# Mutating a nanobody against ribosomal protein L7/L12

The target was ribosomal protein L7/L12 from Allokutzneria, possibly a single domain of it.

Target sequence: MKIVPEGCDEFDVILLDAPGPRTPTLRIIREVTGWSIAEAREKIDNTPVLLLEATRKWRADQLKRRLADVGAKAEVRASE

Starting nanobody: QVQLVESGGGLVQAGGSLRLSCAASGFTISISDMHWYRQAPGKEREWVAAIRSGTGATHYADSVKGRFTISRDNAKNTVYLQMNSLKPEDTAVYYCNVEILDDYDYDETYWGQGTQVTVSA

In silico complex, binder last:
Amino acid sequence: MKIVPEGCDEFDVILLDAPGPRTPTLRIIREVTGWSIAEAREKIDNTPVLLLEATRKWRADQLKRRLADVGAKAEVRASE
Amino acid sequence: QVQLVESGGGLVQAGGSLRLSCAASGFTISISDMHWYRQAPGKEREWVAAIRSGTGATHYADSVKGRFTISRDNAKNTVYLQMNSLKPEDTAVYYCNVEILDDYDYDETYWGQGTQVTVSA
């Protein structure tokens, strides 16, 4: 079994903007971050904000798509 | 009980303007997120504009930015949508919507019955 270096499979998801209705975006964000609703609400108002760190590309892409479906904009970046 | 009553819709020529009103009762609009949505025949309902609780920060869908303005009058508990430079593609039923946000109840959303806007070429 080969150990895959973490840098090959690590991506961050950054929330860039959430101009649409907040409730669906807050639900998605809280699901992945565990933040309280008050904390998540504050973070949405202070973009850019890191949502996931060092995750697999398919998971990062899925989160970006879920956010886009509710009007939020996110970026997937390779982790440092 | 929460109620939202839209008014101000009608028939208007392209390039014209309309102002929609959403009279709210049963809750305070200044502490709630208020929205306008629209639904054209055969299409899914789409978000148009938001005015957020507190400071009243506003947001718009790209398709209406620069042409539509959401505002509120807290004393009248009423939200408005000023629609300028109307196009035939703005033809839809327009709905007022509220999201009542608290620590445990992001599922409380309410809708008005809608008001028809028809923009003729």

The site on the target combined loop residues (Ala18, Pro19, Gly20, Pro21, Ser36 and Asn46) with helical ones (Arg22, Thr23, Leu26, Arg27, Arg30, Ile37, Arg41, Ile44 and Asp45). Numbering is sequential along each chain and follows no antibody scheme.

No affinity was measured, and every structure and outcome here is a prediction. Each trial was built on and compared with the current lead, initially the starting nanobody.

## Trial 1: D33Y and D102E

With D33Y and D102E, predicted affinity fell. The binder's Asp33, in CDR1, had formed a salt bridge with the target's Arg22, while Asp102, in CDR3, only grazed the target's Ile37 and Arg41. The variant could not be placed reliably. Losing the salt bridge was a plausible cause, though the mutations were not separated.

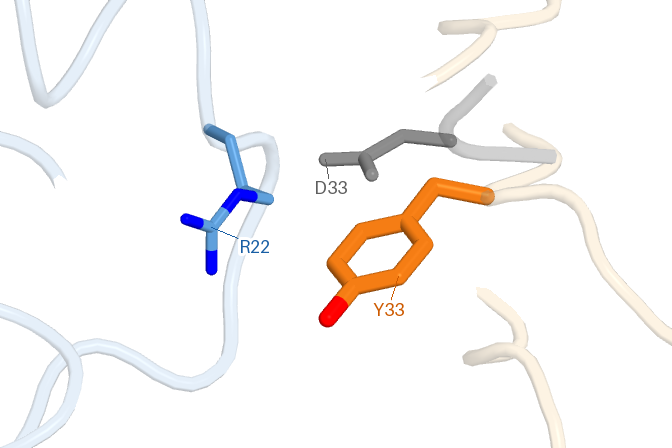
D33Y beside the target's Arg22, with the old side chain in gray, the new one in orange and target residues in blue. Each close-up shows one of several predicted models, with close polar atoms joined by dashes; the description keeps to bonds found in a majority of the models.

## Trial 2: R52L and G54E

The CDR2 pair R52L and G54E came out behind in the prediction. The binder's Arg52 had hydrogen-bonded to the target backbone at Ala18 and Gly20, formed a salt bridge with Asp45 and rested against the like-charged Arg22. Gly54 had no consistent contact. No dependable pose emerged, but leucine's side chain could supply none of those polar interactions.

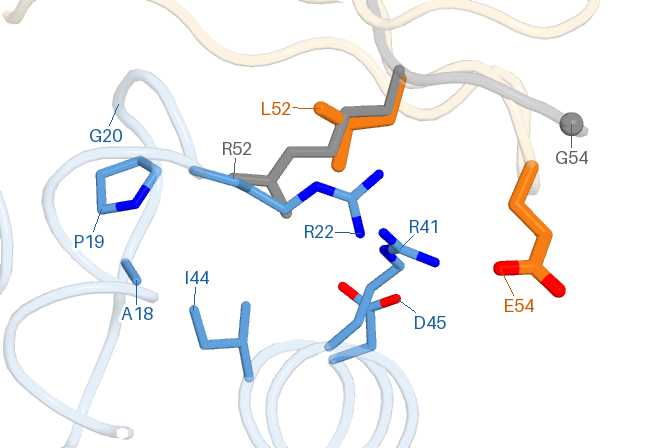
R52L and G54E, overlaid on the earlier pose, near the target's Gly20, Arg22, Arg41 and Asp45.

## Trial 3: R52T and E99D

Predicted affinity was lower with R52T and E99D. The binder's Glu99, in CDR3, had lain against the target's Thr23, hydrogen-bonding to it and to the backbone of Arg22 and Thr23. Both mutations shortened side chains that had reached the target backbone, and the variant's position was left uncertain.

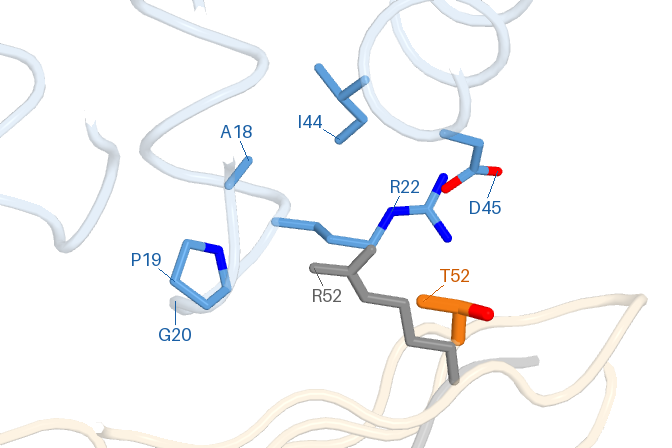
R52T near the target's Ala18, Gly20, Arg22 and Asp45.

## Trial 4: T55K and E99D

T55K with E99D was favored by the calculation, and both mutations entered the current lead. The binder's position 55, in CDR2, made no lasting contact before or after. Asp99 gave up the backbone hydrogen bonds but kept its hydrogen bond and packing with the target's Thr23.

Elsewhere, the binder's Ile31 gained a backbone hydrogen bond with the target's Arg41, Asp33 packed against Arg22, and Asp103 formed a salt bridge with Arg30. The shorter acid may have let the nanobody settle differently, although neither mutation was tested alone. Its tolerance here pointed toward R52T as the problem in trial 3.

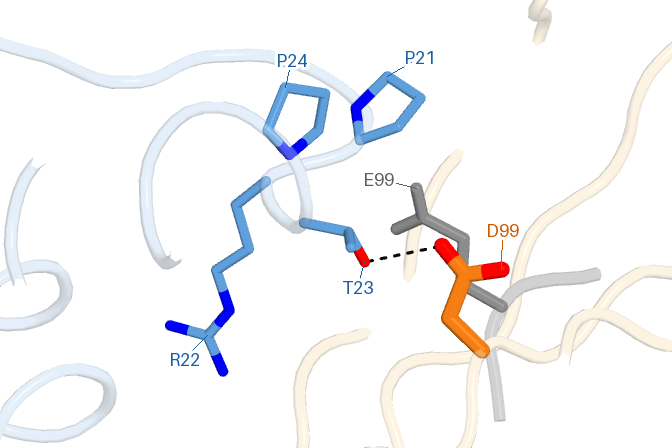
E99D beside the target's Pro21, Arg22, Thr23 and Pro24.

## Trial 5: I31S and L101M

Predicted affinity rose with I31S and L101M, and both were carried forward. In the binder's CDR1, Ser31 kept the backbone hydrogen bond with the target's Arg41. In CDR3, Leu101 had touched the target's Thr23 and Ile37, whereas the flexible, unbranched Met101 packed only against Ile37. These contacts did not explain the gain or assign it to either mutation.

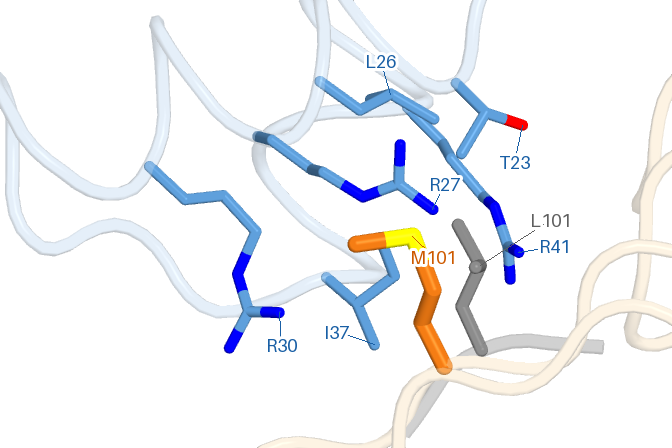
L101M among the target's Thr23, Leu26, Arg30 and Ile37.

## Trial 6: R52M and D103S

The variant carrying R52M and D103S was expected to be a much weaker binder, and it had no trustworthy pose. The binder's Asp103, in CDR3, had paired with the target's Arg30, packed against Ser36 and hydrogen-bonded to the Ile37 backbone. Serine lacked its charge, and methionine lacked Arg52's hydrogen-bond donors, so two separate anchors were probably weakened at once.

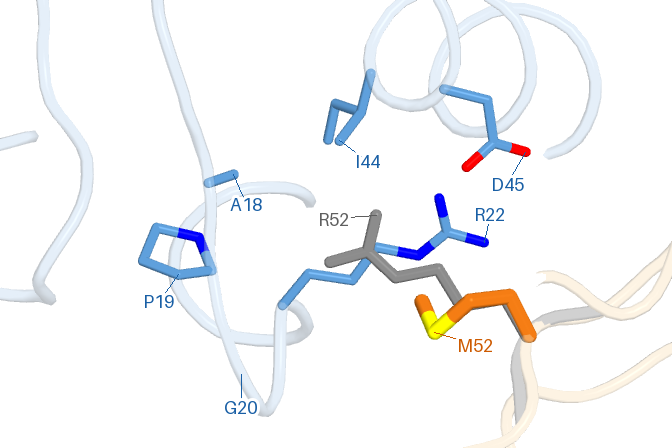
R52M, overlaid on the earlier pose, near the target's Ala18, Gly20, Arg22 and Asp45.

## Trial 7: S53K

S53K alone made predicted affinity fall sharply. The binder's Ser53, in CDR2, had hydrogen-bonded to the target's Arg22. The variant could not be positioned with confidence, but a long, positive lysine would plausibly be both crowded and repelled beside that arginine.

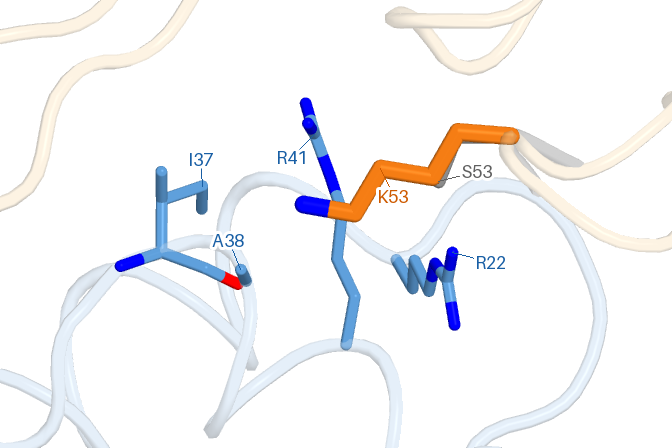
S53K, overlaid on the earlier pose, near the target's Arg22, Ile37, Ala38 and Arg41.

## Trial 8: R52H and D107Y

The calculation disfavored R52H with D107Y. The binder's His52 packed against and hydrogen-bonded to the target's Arg22, but lost arginine's links to Ala18, Gly20 and Asp45. In CDR3, Tyr107 exchanged a salt bridge with the target's Arg27 for a hydrogen bond to it and packing against Thr23 and Arg27.

The binder's Met101 also reached Thr23, and Asp103 gained a backbone hydrogen bond with Arg30. Apparently these additions did not make up for the lost interactions.

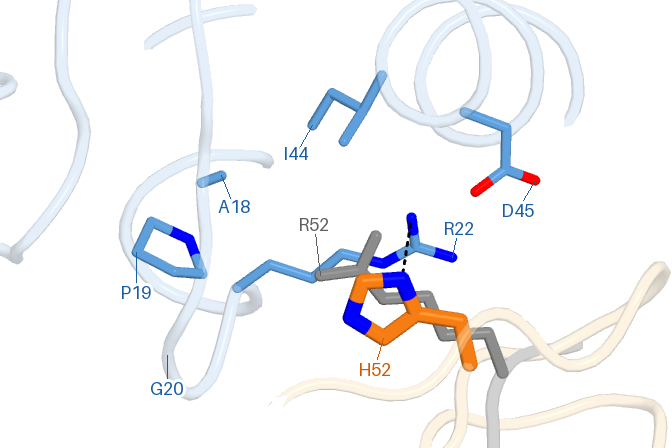
R52H near the target's Ala18, Gly20, Arg22 and Asp45.

## Trial 9: R52K and K55R

R52K and K55R together came out far behind in the prediction, with no reliable pose. Both preserved charge, and the binder's Lys55 had made no regular contact, so suspicion fell on position 52. Lysine lacks arginine's flat, branched end, which may have been needed to span the target's backbone and Asp45 while lying against Arg22.

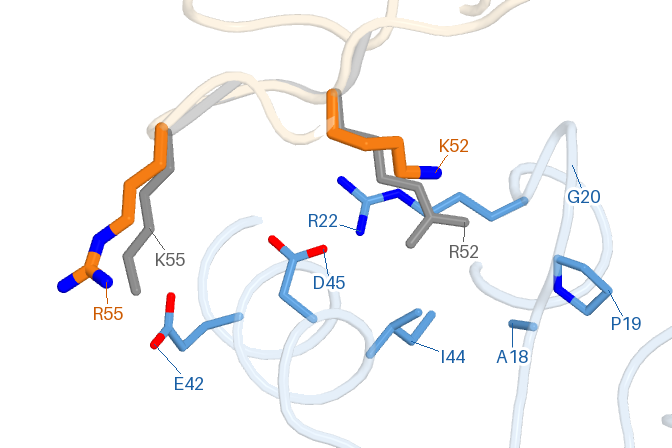
R52K and K55R, overlaid on the earlier pose, near the target's Gly20, Arg22, Glu42 and Asp45.

## Trial 10: D33W

Predicted affinity was much lower with D33W. The binder's Asp33 had both packed against the target's Arg22 and paired with its charge. Tryptophan left the pose unresolved. This single mutation suggested that a large, neutral ring was a poor substitute for the small acid, in line with trial 1.

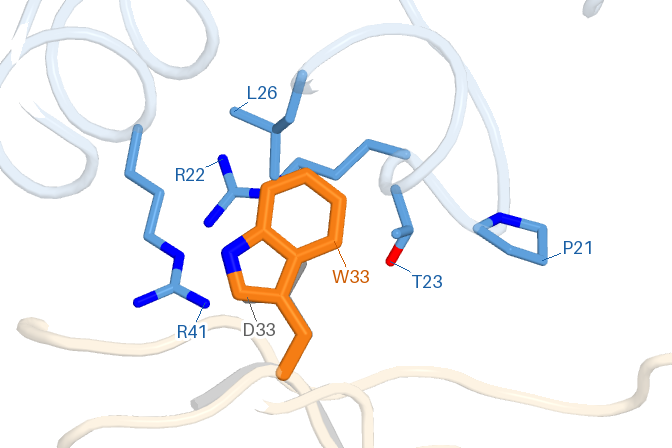
D33W, overlaid on the earlier pose, near the target's Pro21, Arg22, Thr23 and Arg41.

## Trial 11: S32G and D107Y

S32G with D107Y was strongly disfavored by the calculation. The binder's Ser32, in CDR1, had brushed the target's Arg41, and glycine lost that contact. Tyr107 again traded the Arg27 salt bridge for a hydrogen bond and packing against Thr23 and Arg27.

The binder's framework Trp47 gained contact with the target's Pro19, and Asp105 paired with Arg30. However, Ser31 lost its bond with Arg41, Asp33 its packing against Arg22, and Asp99 its packing against Thr23. Glycine may have loosened CDR1, though its effect could not be separated from the tyrosine's.

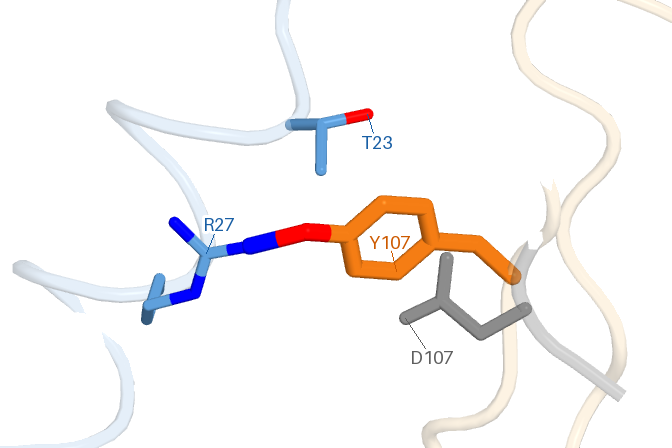
D107Y beside the target's Thr23 and Arg27, with the old binder overlaid on the new pose.

## Trial 12: D33E and D102E

Predicted affinity fell steeply with D33E and D102E, and no convincing pose remained. The binder's Asp33 had paired with the target's Arg22, and Asp102 had by now formed a backbone hydrogen bond with Arg30. Each mutation kept the charge and added a methylene group, so geometry probably mattered at one or both positions.

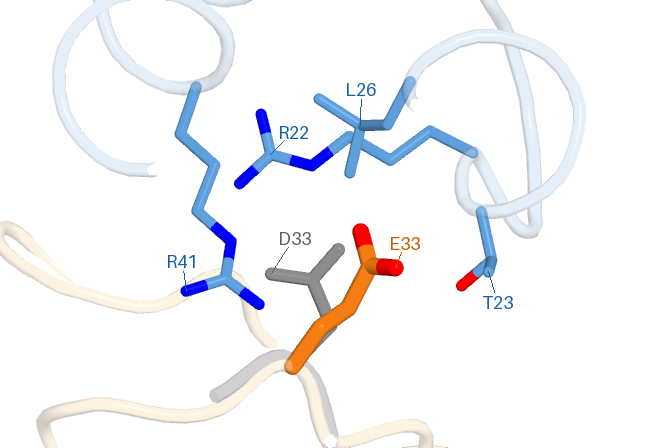
D33E, overlaid on the earlier pose, near the target's Arg22, Thr23, Leu26 and Arg41.

## Trial 13: D103F

D103F was expected to make a far weaker binder. The variant's placement was uncertain, but phenylalanine's side chain could reproduce neither the salt bridge from the binder's Asp103 to the target's Arg30 nor the hydrogen bond to the Ile37 backbone. This spot appeared to need polar chemistry despite the neighboring isoleucine.

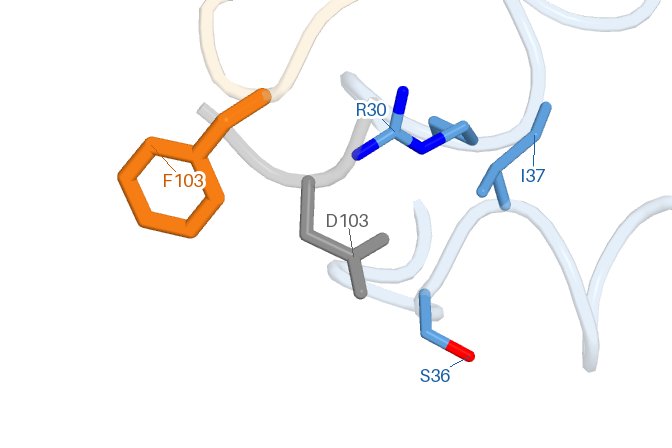
D103F, overlaid on the earlier pose, near the target's Arg30, Ser36 and Ile37.

## Trial 14: H35I

H35I came out behind in the prediction. At the end of the binder's CDR1, isoleucine packed against the target's Pro21 as histidine had. Asp103 gained a backbone hydrogen bond and Asp105 a salt bridge, both with the target's Arg30, while Ser31 and Asp102 lost their backbone bonds with Arg41 and Arg30, respectively. Replacing a flat ring with a branched side chain may have shifted the wider interface.

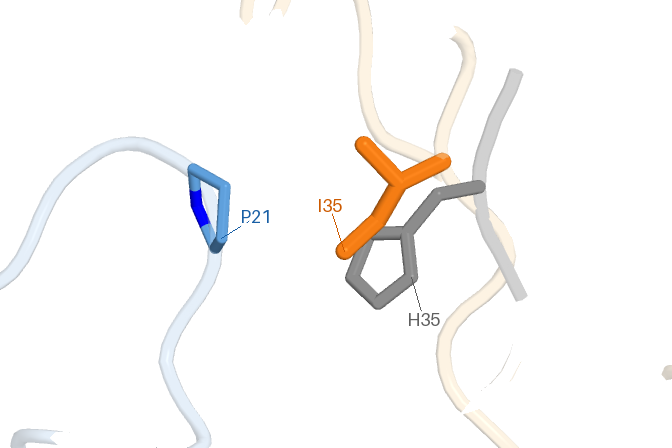
H35I beside the target's Pro21.

## Trial 15: M101I

With M101I, predicted affinity was lower. The binder's Ile101 kept contact with the target's Ile37 and added Thr23, but neighboring Asp102 lost its backbone hydrogen bond with Arg30. Branching close to the main chain may have constrained CDR3. As with the earlier leucine, touching Thr23 brought no evident advantage.

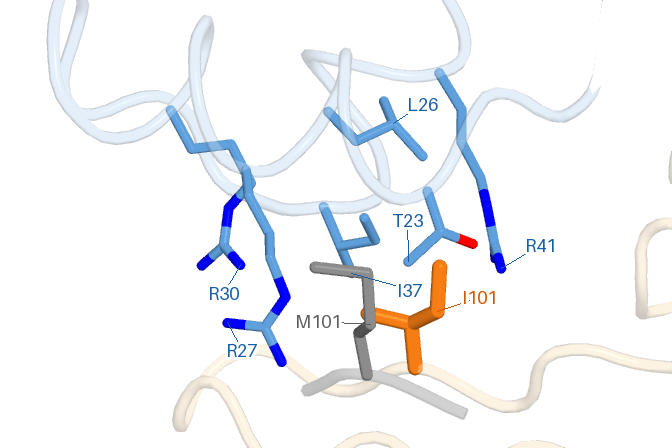
M101I among the target's Thr23, Leu26, Arg30 and Ile37.

## Trial 16: S31N and R52K

S31N with R52K lowered predicted affinity greatly and gave no dependable pose. The binder's Ser31 had held the target's Arg41 through a backbone hydrogen bond, which isoleucine had also allowed. That tolerance, together with trial 9, made Lys52 the likelier cause, although it was never tested alone.

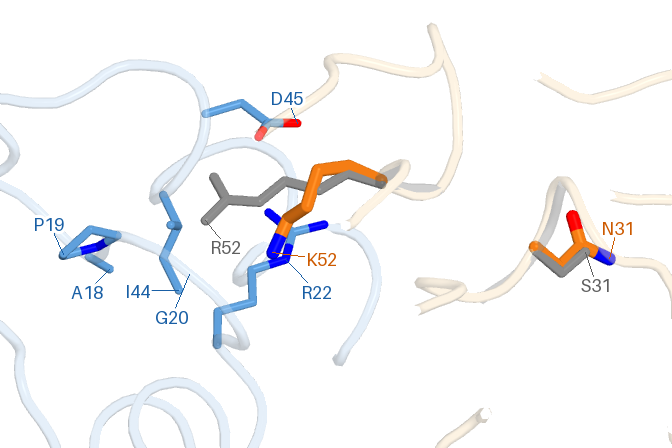
R52K and S31N, overlaid on the earlier pose, with the target's Ala18, Gly20, Arg22 and Asp45.

## Trial 17: R52W

R52W raised predicted affinity and joined the current lead. The binder's Trp52 gave up the salt bridge with the target's Asp45 and the hydrogen bond to Ala18. It kept a hydrogen bond to the Gly20 backbone and packed against Gly20, Arg22, Ile44 and Asp45. The binder's Ala50 and His59 also gained contact with Gly20.

Tryptophan removed the like charge beside Arg22, but so had several disfavored replacements. Its advantage probably lay in combining a broad, flat surface with a donor able to reach the backbone, which the smaller histidine had not done.

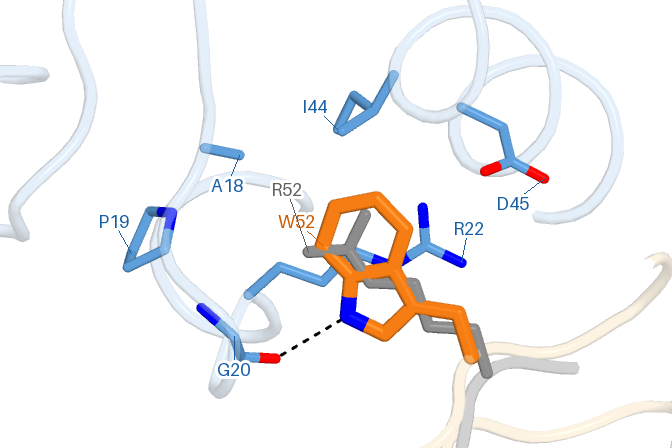
R52W near the target's Gly20, Arg22, Ile44 and Asp45.

## Trial 18: S32N

S32N left predicted affinity essentially unchanged and was not kept. The binder's Asn32 skimmed the target's Arg41 much as serine had, and Met101 gained packing against the target's Leu26. This peripheral position seemed to accept either small polar residue.

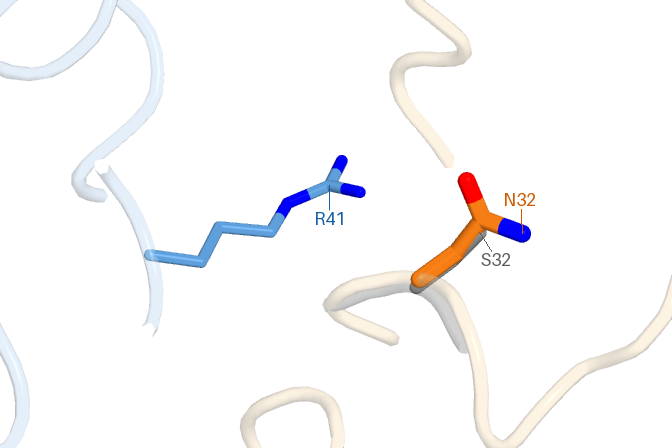
S32N beside the target's Arg41.

## Trial 19: D103Y

The calculation strongly disfavored D103Y. The binder's Tyr103 only grazed the target's Arg30, losing the salt bridge and the contacts with Ser36 and Ile37. Asp102 also lost its backbone bond with Arg30, and a new salt bridge from Asp105 to that arginine evidently did not compensate. Adding a hydroxyl to the ring was apparently no substitute for a compact carboxylate.

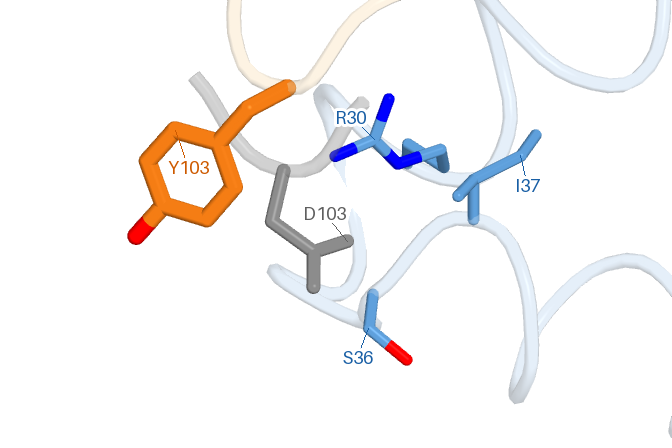
D103Y near the target's Arg30, Ser36 and Ile37.

## The final design

The best design came from trial 17 and carried I31S, R52W, T55K, E99D and L101M. Its predicted affinity was far higher than the starting nanobody's, and its interface was modelled with confidence.

Final sequence: QVQLVESGGGLVQAGGSLRLSCAASGFTISSSDMHWYRQAPGKEREWVAAIWSGKGATHYADSVKGRFTISRDNAKNTVYLQMNSLKPEDTAVYYCNVDIMDDYDYDETYWGQGTQVTVSA

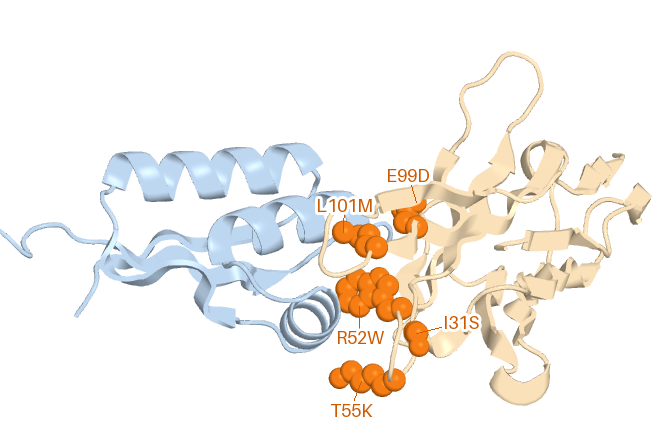
The whole final complex, with the target in pale blue, the binder in pale orange and side chains that differ from the start as orange spheres.

## What this target wants from a binder

The predictions favored short acids facing the target's arginines: the binder's Asp33 against Arg22, Asp103 against Arg30 and Asp107 against Arg27. Single mutations supported the first two, whereas Asp107 was only replaced alongside other changes. The binder's small, polar Ser53 also engaged Arg22, while Ser31 and Asp102 held Arg41 and Arg30 through backbone hydrogen bonds.

At the target's loop, the calculation preferred tryptophan at binder position 52, bonding to Gly20 and covering Arg22, Ile44 and Asp45. The binder's Trp47, Ala50 and His59 added packing around Gly20, and histidine did better than isoleucine at 35. In CDR3, the favored design placed Asp99 against the target's Thr23 and a flexible Met101 against Ile37.

The predictions argued against aromatic replacements for the binder's acids, lysine at 53 and isoleucine at 101. With less certainty, because the mutations came in pairs, they also disfavored smaller residues or lysine at 52, glycine at 32 and lengthening the acids at 33 and 102. Preserving charge or adding contacts did not by itself secure a better prediction; side-chain shape and reach appeared to matter as well.